# Redesigning a nanobody against a Planctomycetota protein

The target is a dinitrogenase iron-molybdenum cofactor biosynthesis domain-containing protein from Planctomycetota.

Target sequence: MKVAIPHWQGRVSPVFDVAGNVMIVEINGGVEQSRQDVVFDVEEPQVRAARLAETGADVLVCGAISWPLEMAVSAAGIEVIPQTCGDVEGVLAAFIDGRLSQGAFLMPGCCGRRRRSRVRRRRGRP

Starting nanobody, numbered sequentially along the chain: DVQLQASGGGSVQAGGSLRLSCVASQNISRFFKMGWYRQVPGSQRERVALIRREVAVYAGSVEGRFTISRDNAKNSIYLQMNNLKPEDSAVYYCRAVLYGDYWGQGTQVTVSS

Folding the sequences together gives this model.
Amino acid sequence: MKVAIPHWQGRVSPVFDVAGNVMIVEINGGVEQSRQDVVFDVEEPQVRAARLAETGADVLVCGAISWPLEMAVSAAGIEVIPQTCGDVEGVLAAFIDGRLSQGAFLMPGCCGRRRRSRVRRRRGRP
Amino acid sequence: DVQLQASGGGSVQAGGSLRLSCVASQNISRFFKMGWYRQVPGSQRERVALIRREVAVYAGSVEGRFTISRDNAKNSIYLQMNNLKPEDSAVYYCRAVLYGDYWGQGTQVTVSS
């Protein structure tokens, strides 16, 4: 399976909509097999989602994501785990361990941002 | 470990129908997604259809002819294939995705003109 992680300077990119680099990690049996860095140079949500789908990504682990882009990525059959921040290697390890799939558990330092967004949760995400 | 058992392949004339089944050894609600892929000898596996919770996605070449579905109670996904064409002939594989890949052994579909 392949997980996509938008990144900048060793950290998960704050906003996927404008992230220029996406790391594609191939995982089998809980072990990283390979990784590839893909350049994204388009911002239109439908085009950006199609580019992500072309990588063969099965899951997107990202920070903030706009609703139009999240809908487009989901419509391409990619699972979105949003509101993630921190060191890319730490986030990847937590994903492999299944700790990200347990709802909104984030790397330390991101929960505050998510809690502020949670207070405004009526923007359409349960 | 997860095991997937694919079945329902066979030979059919063009315009015919087949239904593929894939039974998982675990509760399929655990997976991020499941799907069907196909492979012709000498080519790479290509995605035919996938299902993720409430969303189904199809390859353009099969849209409107194929339908993926799931039955959580039977730990199964299905591929209903209608209006089959000779170019649909391939080995069909089911796939499940979690923190790794799980593949079925494949089932042969042969469509004669």

All structures and effects on binding described here come from computation, not experiment.

## 1. V55L

What does V55L, which lengthens a hydrophobic side chain in the binder's CDR2, achieve? Predicted binding is essentially unchanged. Neither version can be placed reliably on the target, so there are no contacts to compare. The starting design remains the incumbent, the best so far and the basis for the next variant.

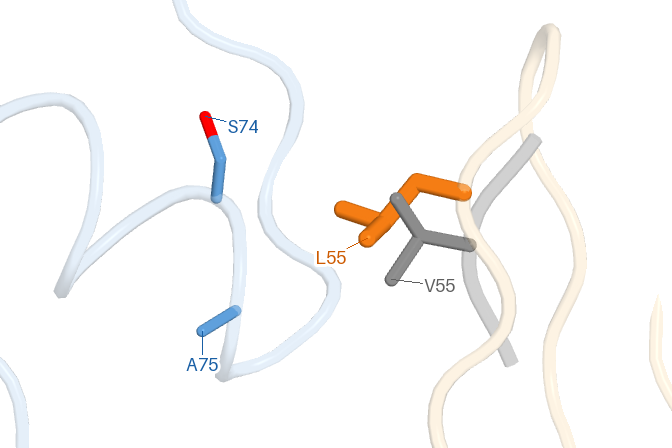
V55L near target Ser74 and Ala75, with the old side chain gray, the new one orange and target residues blue. Throughout, dashed lines are the polar contacts of just the one model drawn; the text goes by what most predictions agree on, which may be fewer bonds.

## 2. G100L

How does G100L in CDR3 fare? It is predicted to diminish binding. Leucine adds bulk and restricts a backbone that glycine leaves flexible. Either could matter, but the binding geometry is too uncertain to say.

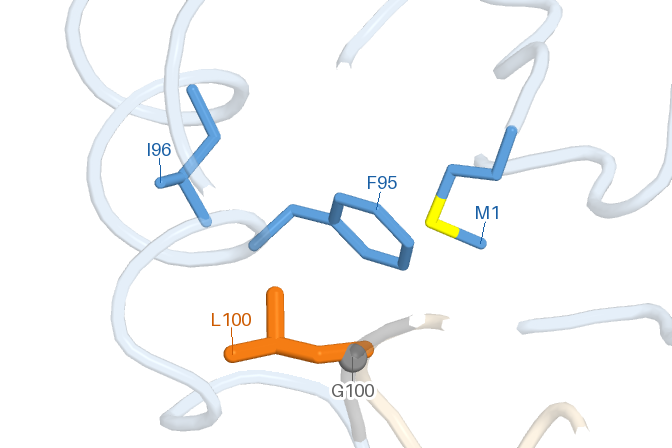
G100L with target Met1, Phe95 and Ile96, the old binder laid onto the new pose.

## 3. F32K

What follows from F32K in CDR1? This variant comes out behind in the prediction. Trading an aromatic ring for a charged chain may remove useful hydrophobic surface, though no dependable pose shows this.

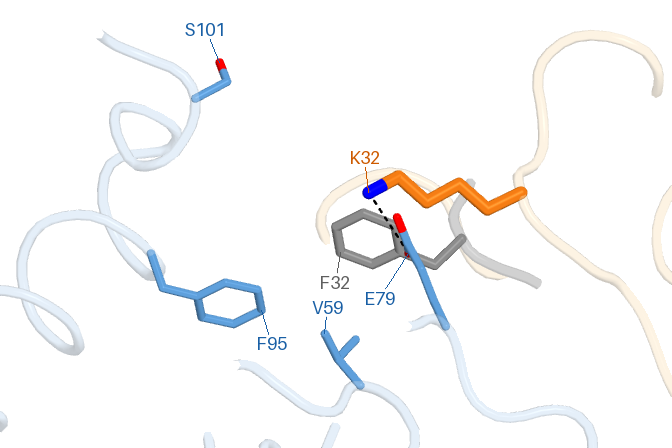
F32K with target Val59, Glu79, Phe95 and Ser101.

## 4. R53K/Y99R

And R53K/Y99R, spanning CDR2 and CDR3? The pair is predicted to diminish binding. The first mutation keeps a positive charge, while the second replaces a ring with one. Their effects cannot be separated, and the placement stays unresolved.

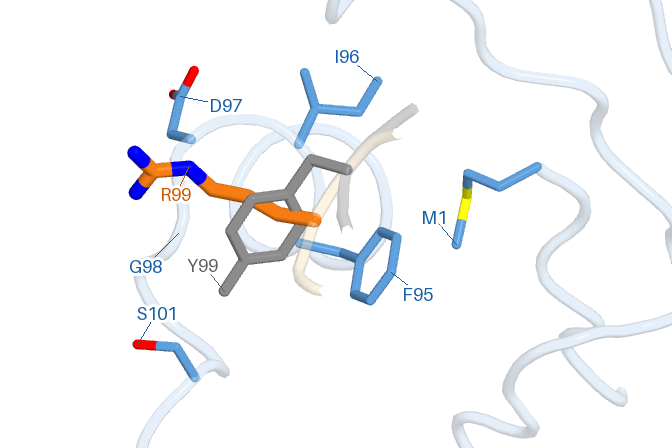
Y99R with target Met1, Phe95, Ile96, Asp97, Gly98 and Ser101.

## 5. L98P

What happens when L98P puts proline into CDR3? The prediction puts it behind the incumbent. Proline constrains the backbone and removes a hydrogen-bond donor, which might distort the loop, but there are no trustworthy contacts to consult.

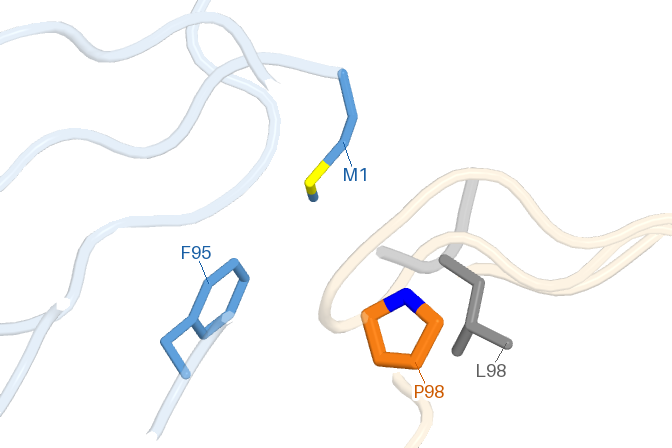
L98P with target Met1 and Phe95.

## 6. K33L

What about K33L in CDR1? It is predicted to diminish binding. A hydrophobic side chain replaces a positive one, and with neither design docking convincingly, the cause is unclear.

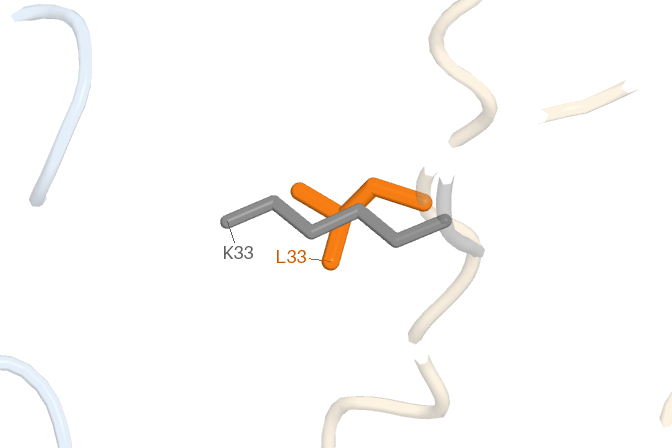
K33L, the old binder laid onto the new pose, with no target residue close enough to draw.

## 7. V97M/D101V

How does CDR3 take V97M/D101V? The variant comes out behind in the prediction. One side chain grows longer and the other loses its negative charge. Either could be responsible, and the pose is still uncertain.

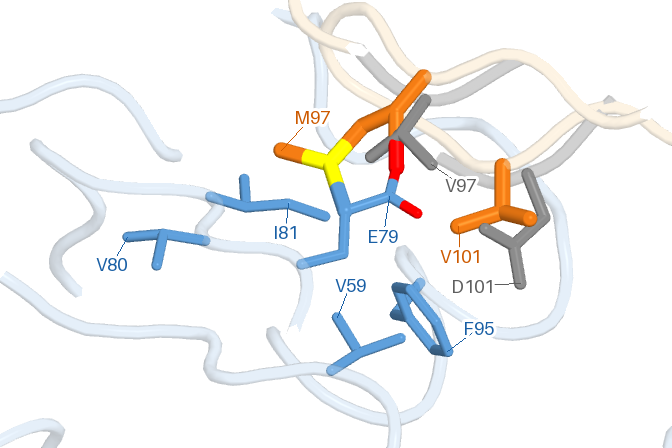
V97M/D101V with target Val59, Glu79, Val80, Ile81 and Phe95, the old binder laid onto the new pose.

## 8. F32M/D101F

What comes of F32M/D101F, which removes a ring from CDR1 and adds one to CDR3? Together they are predicted to diminish binding, again without a reliable placement. Both variants replacing the binder's Asp101 have now lost ground, but each carries a second mutation. The starting design is still the incumbent.

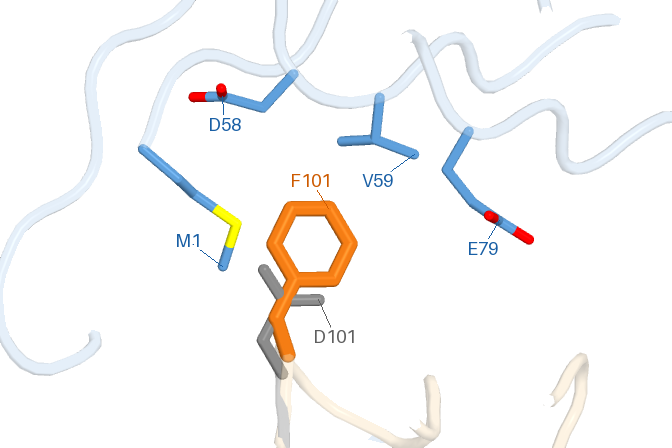
D101F with target Met1, Asp58, Val59 and Glu79.

## 9. R95H

What does R95H do at the base of CDR3? It is predicted to boost binding, and this variant becomes the incumbent. The nanobody now settles into a pose that can be interpreted, yet its His95 makes no consistent contact with the target. The benefit may be indirect, with a shorter, mostly neutral side chain letting the loop sit differently.

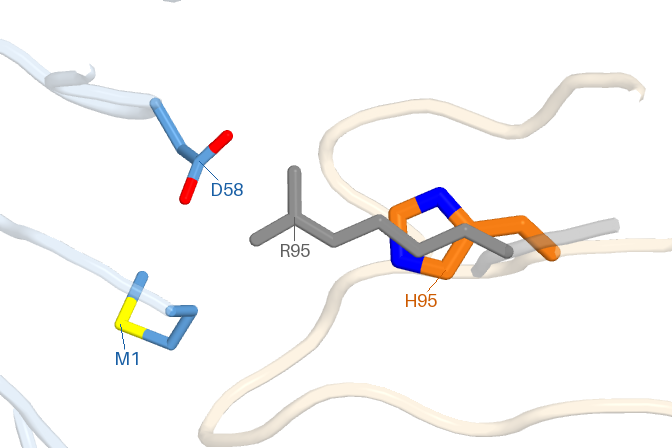
R95H with target Met1 and Asp58.

## 10. R52N

How does R52N in CDR2 compare? It comes out ahead in the prediction and is carried forward alongside R95H.

The binder's Arg52 lies against target Ile78 and Glu79, forming a salt bridge with the glutamate. Asn52 only grazes them. Lost contacts do not explain a gain, though one possibility is that confining a long, charged arginine here costs more than its salt bridge returns.

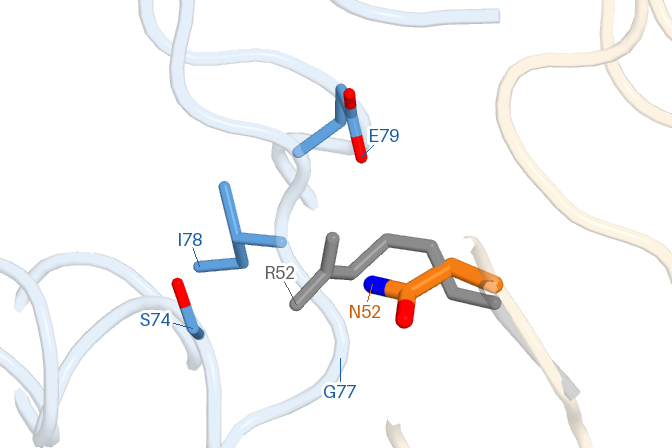
R52N with target Ser74, Gly77, Ile78 and Glu79.

## 11. G100D

What is the effect of G100D in CDR3? It is predicted to diminish binding, so glycine stays.

The binder's Gly100 brushes target Met1, Ile27, Asn28 and Gly29. Asp100 adds a hydrogen bond to the backbone of Gly29, but the binder's Tyr99 loses its own backbone bond to that loop residue. Binder Phe32 also leaves target Met1 and picks up Ile81, while binder Val97 loses target Asp58. The new bond seems to come at the expense of the surrounding fit.

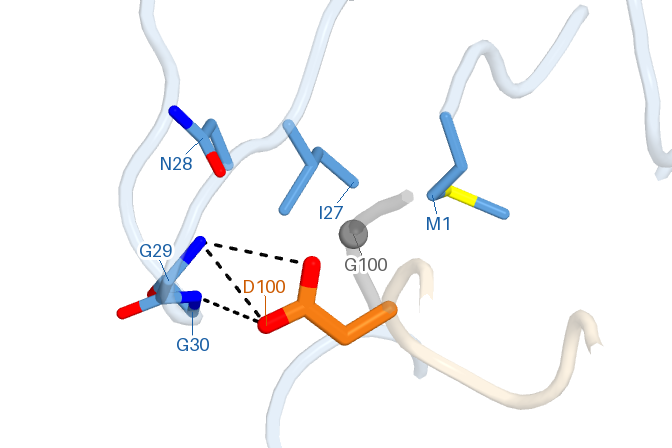
G100D with target Met1, Ile27, Asn28, Gly29 and Gly30.

## 12. D101Q

What does the neighboring mutation D101Q bring? This variant falls behind in the prediction and is dropped.

The binder's Asp101 rests against target Met1 and hydrogen-bonds to its backbone, while sitting close to the like charge of target Asp58. Neutral Gln101 removes that repulsion but loses the bond and hardly reaches either residue. Binder Val57 gains contact with target Ala75. The hold on Met1 appears to be worth more than the charge relief.

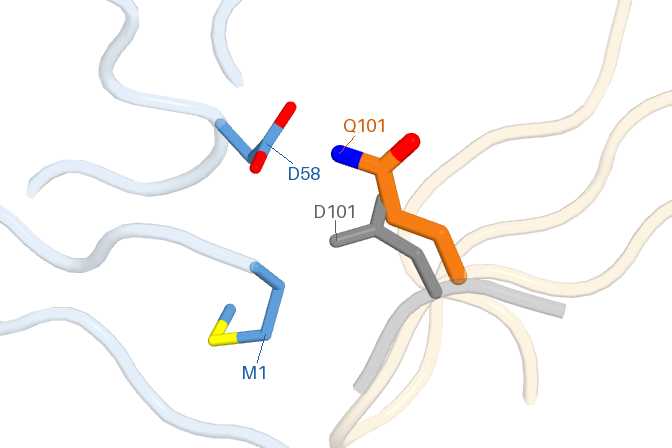
D101Q with target Met1 and Asp58.

## 13. K33N/E54R

How about K33N/E54R, in CDR1 and CDR2? The combination is predicted to boost binding and becomes the incumbent.

The binder's Lys33 forms a salt bridge with target Asp58 and a hydrogen bond to the backbone of Gly77, whereas Asn33 only skims both. Binder Glu54 has no lasting partner, but Arg54 reaches a target helix, making a salt bridge with Glu70 and a hydrogen bond to Ser74. Binder Val55 also settles against Ser74, and binder Asp101 is no longer close to Asp58. This variant alone cannot tell us which mutation matters.

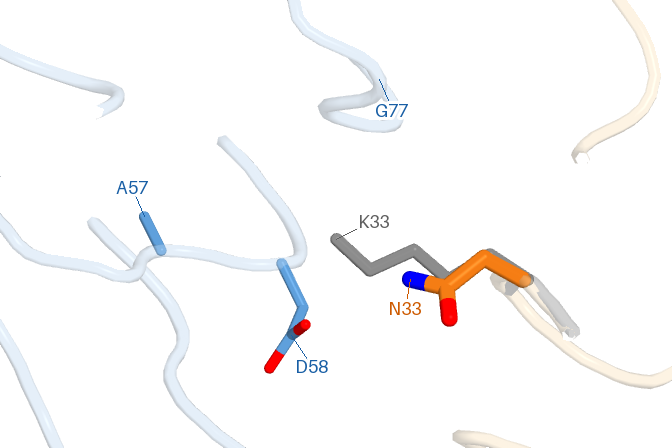
K33N with target Ala57, Asp58 and Gly77.

## 14. V97R

What happens with V97R in CDR3? It is predicted to diminish binding sharply and is not kept.

The binder's Val97 nestles against target Met1 and Asp58. Arginine could in principle pair with that aspartate, but the variant loses any dependable pose. A long, charged side chain probably does not fit here.

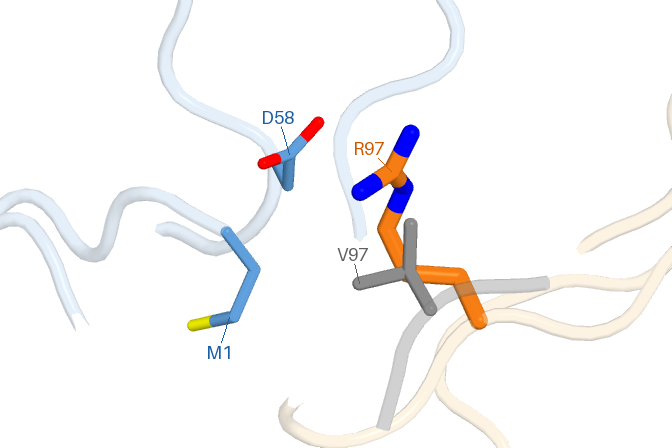
V97R with target Met1 and Asp58.

## 15. R54E

What if R54E restores the original CDR2 glutamate? The variant comes out about level in the prediction, and the incumbent keeps Arg54.

The salt bridge to target Glu70 and the hydrogen bond to Ser74 both vanish, apparently at little cost. That points to K33N as the main source of the earlier gain. Since K33L lost ground in the starting design, the benefit may depend on a small polar residue, or on the other mutations now present.

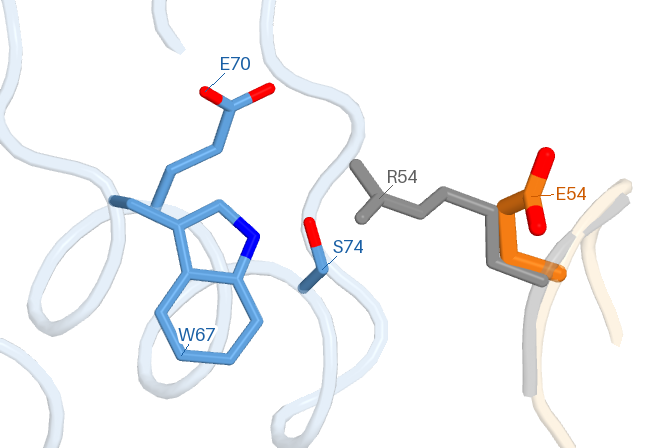
R54E with target Trp67, Glu70 and Ser74.

## 16. G100D

How does G100D behave in the current incumbent? It comes out far behind in the prediction and is discarded.

Where glycine makes only light contact, the binder's Asp100 presses against target Asn28 and Gly29, again bonding to the Gly29 backbone. Meanwhile, binder Asp101 is back near the negative charge of target Asp58, and binder Val55 loses target Ser74. Together with G100L, this suggests that the position needs glycine's small size or flexibility.

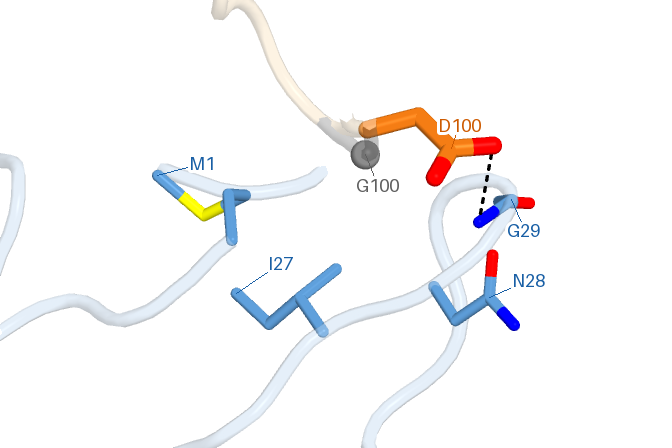
G100D with target Met1, Ile27, Asn28 and Gly29.

## 17. V97F

What does V97F do in CDR3? It is predicted to diminish binding greatly, so the incumbent stands.

Valine's contacts with target Met1 and Asp58 give way to an unresolved pose. Phenylalanine is uncharged yet fares as poorly as arginine, which suggests that size is the shared problem. The earlier V97M/D101V result fits this reading without isolating it.

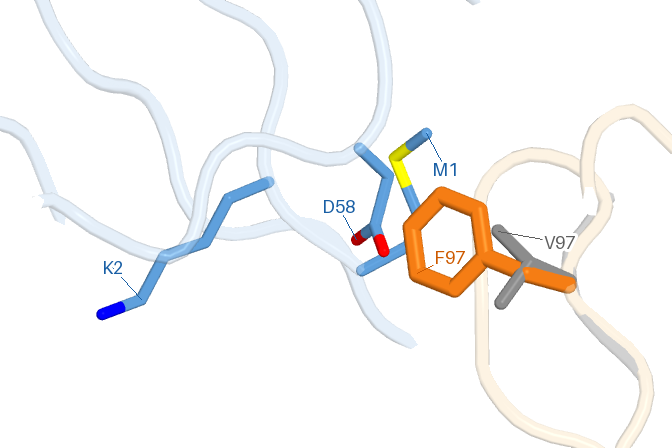
V97F with target Met1, Lys2 and Asp58, the variant laid onto the earlier design's pose.

## What the predictions favor

The best design is variant 13, carrying K33N/R52N/E54R/R95H. It comes out far ahead of the start in the prediction, with moderate confidence in its interface.

Final sequence: DVQLQASGGGSVQAGGSLRLSCVASQNISRFFNMGWYRQVPGSQRERVALINRRVAVYAGSVEGRFTISRDNAKNSIYLQMNNLKPEDSAVYYCHAVLYGDYWGQGTQVTVSS

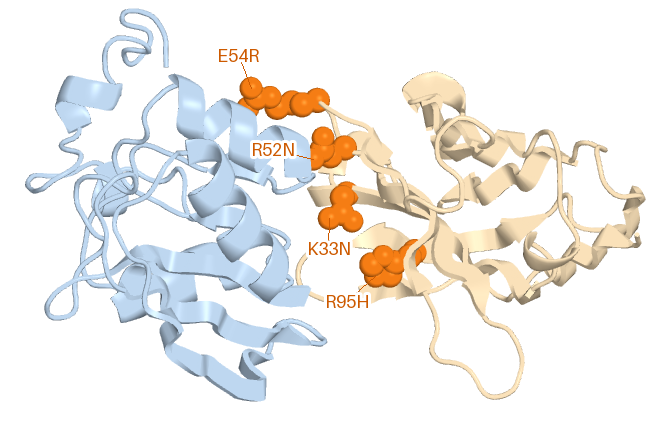
The final complex, with the target pale blue, the binder pale orange and side chains that differ from the start as orange spheres.

The modelled interface draws on two aromatic binder residues. Phe32 lies against target Met1, Val59, Glu79 and Phe95. Tyr99 meets Phe95 and Ile96 on a target helix and makes a backbone-to-backbone hydrogen bond with Gly30. The predictions favor keeping both rings, though Tyr99 is never changed alone.

In CDR3, they also favor compact Val97 against target Met1 and Asp58, glycine at 100, and Asp101 bonded to the Met1 backbone. In and around CDR2, binder Leu50 touches target Gly77 and binder Val55 touches target Ser74. Arg54 pairs with target Glu70 but appears optional.

At binder positions 33, 52 and 95, the predictions favor shorter polar residues (asparagine, asparagine and histidine) over lysine or arginine, even at the cost of salt bridges to target Asp58 and Glu79. They disfavor bulk at 97, proline at 98, leucine or aspartate at 100, and giving up the hydrogen bond at 101.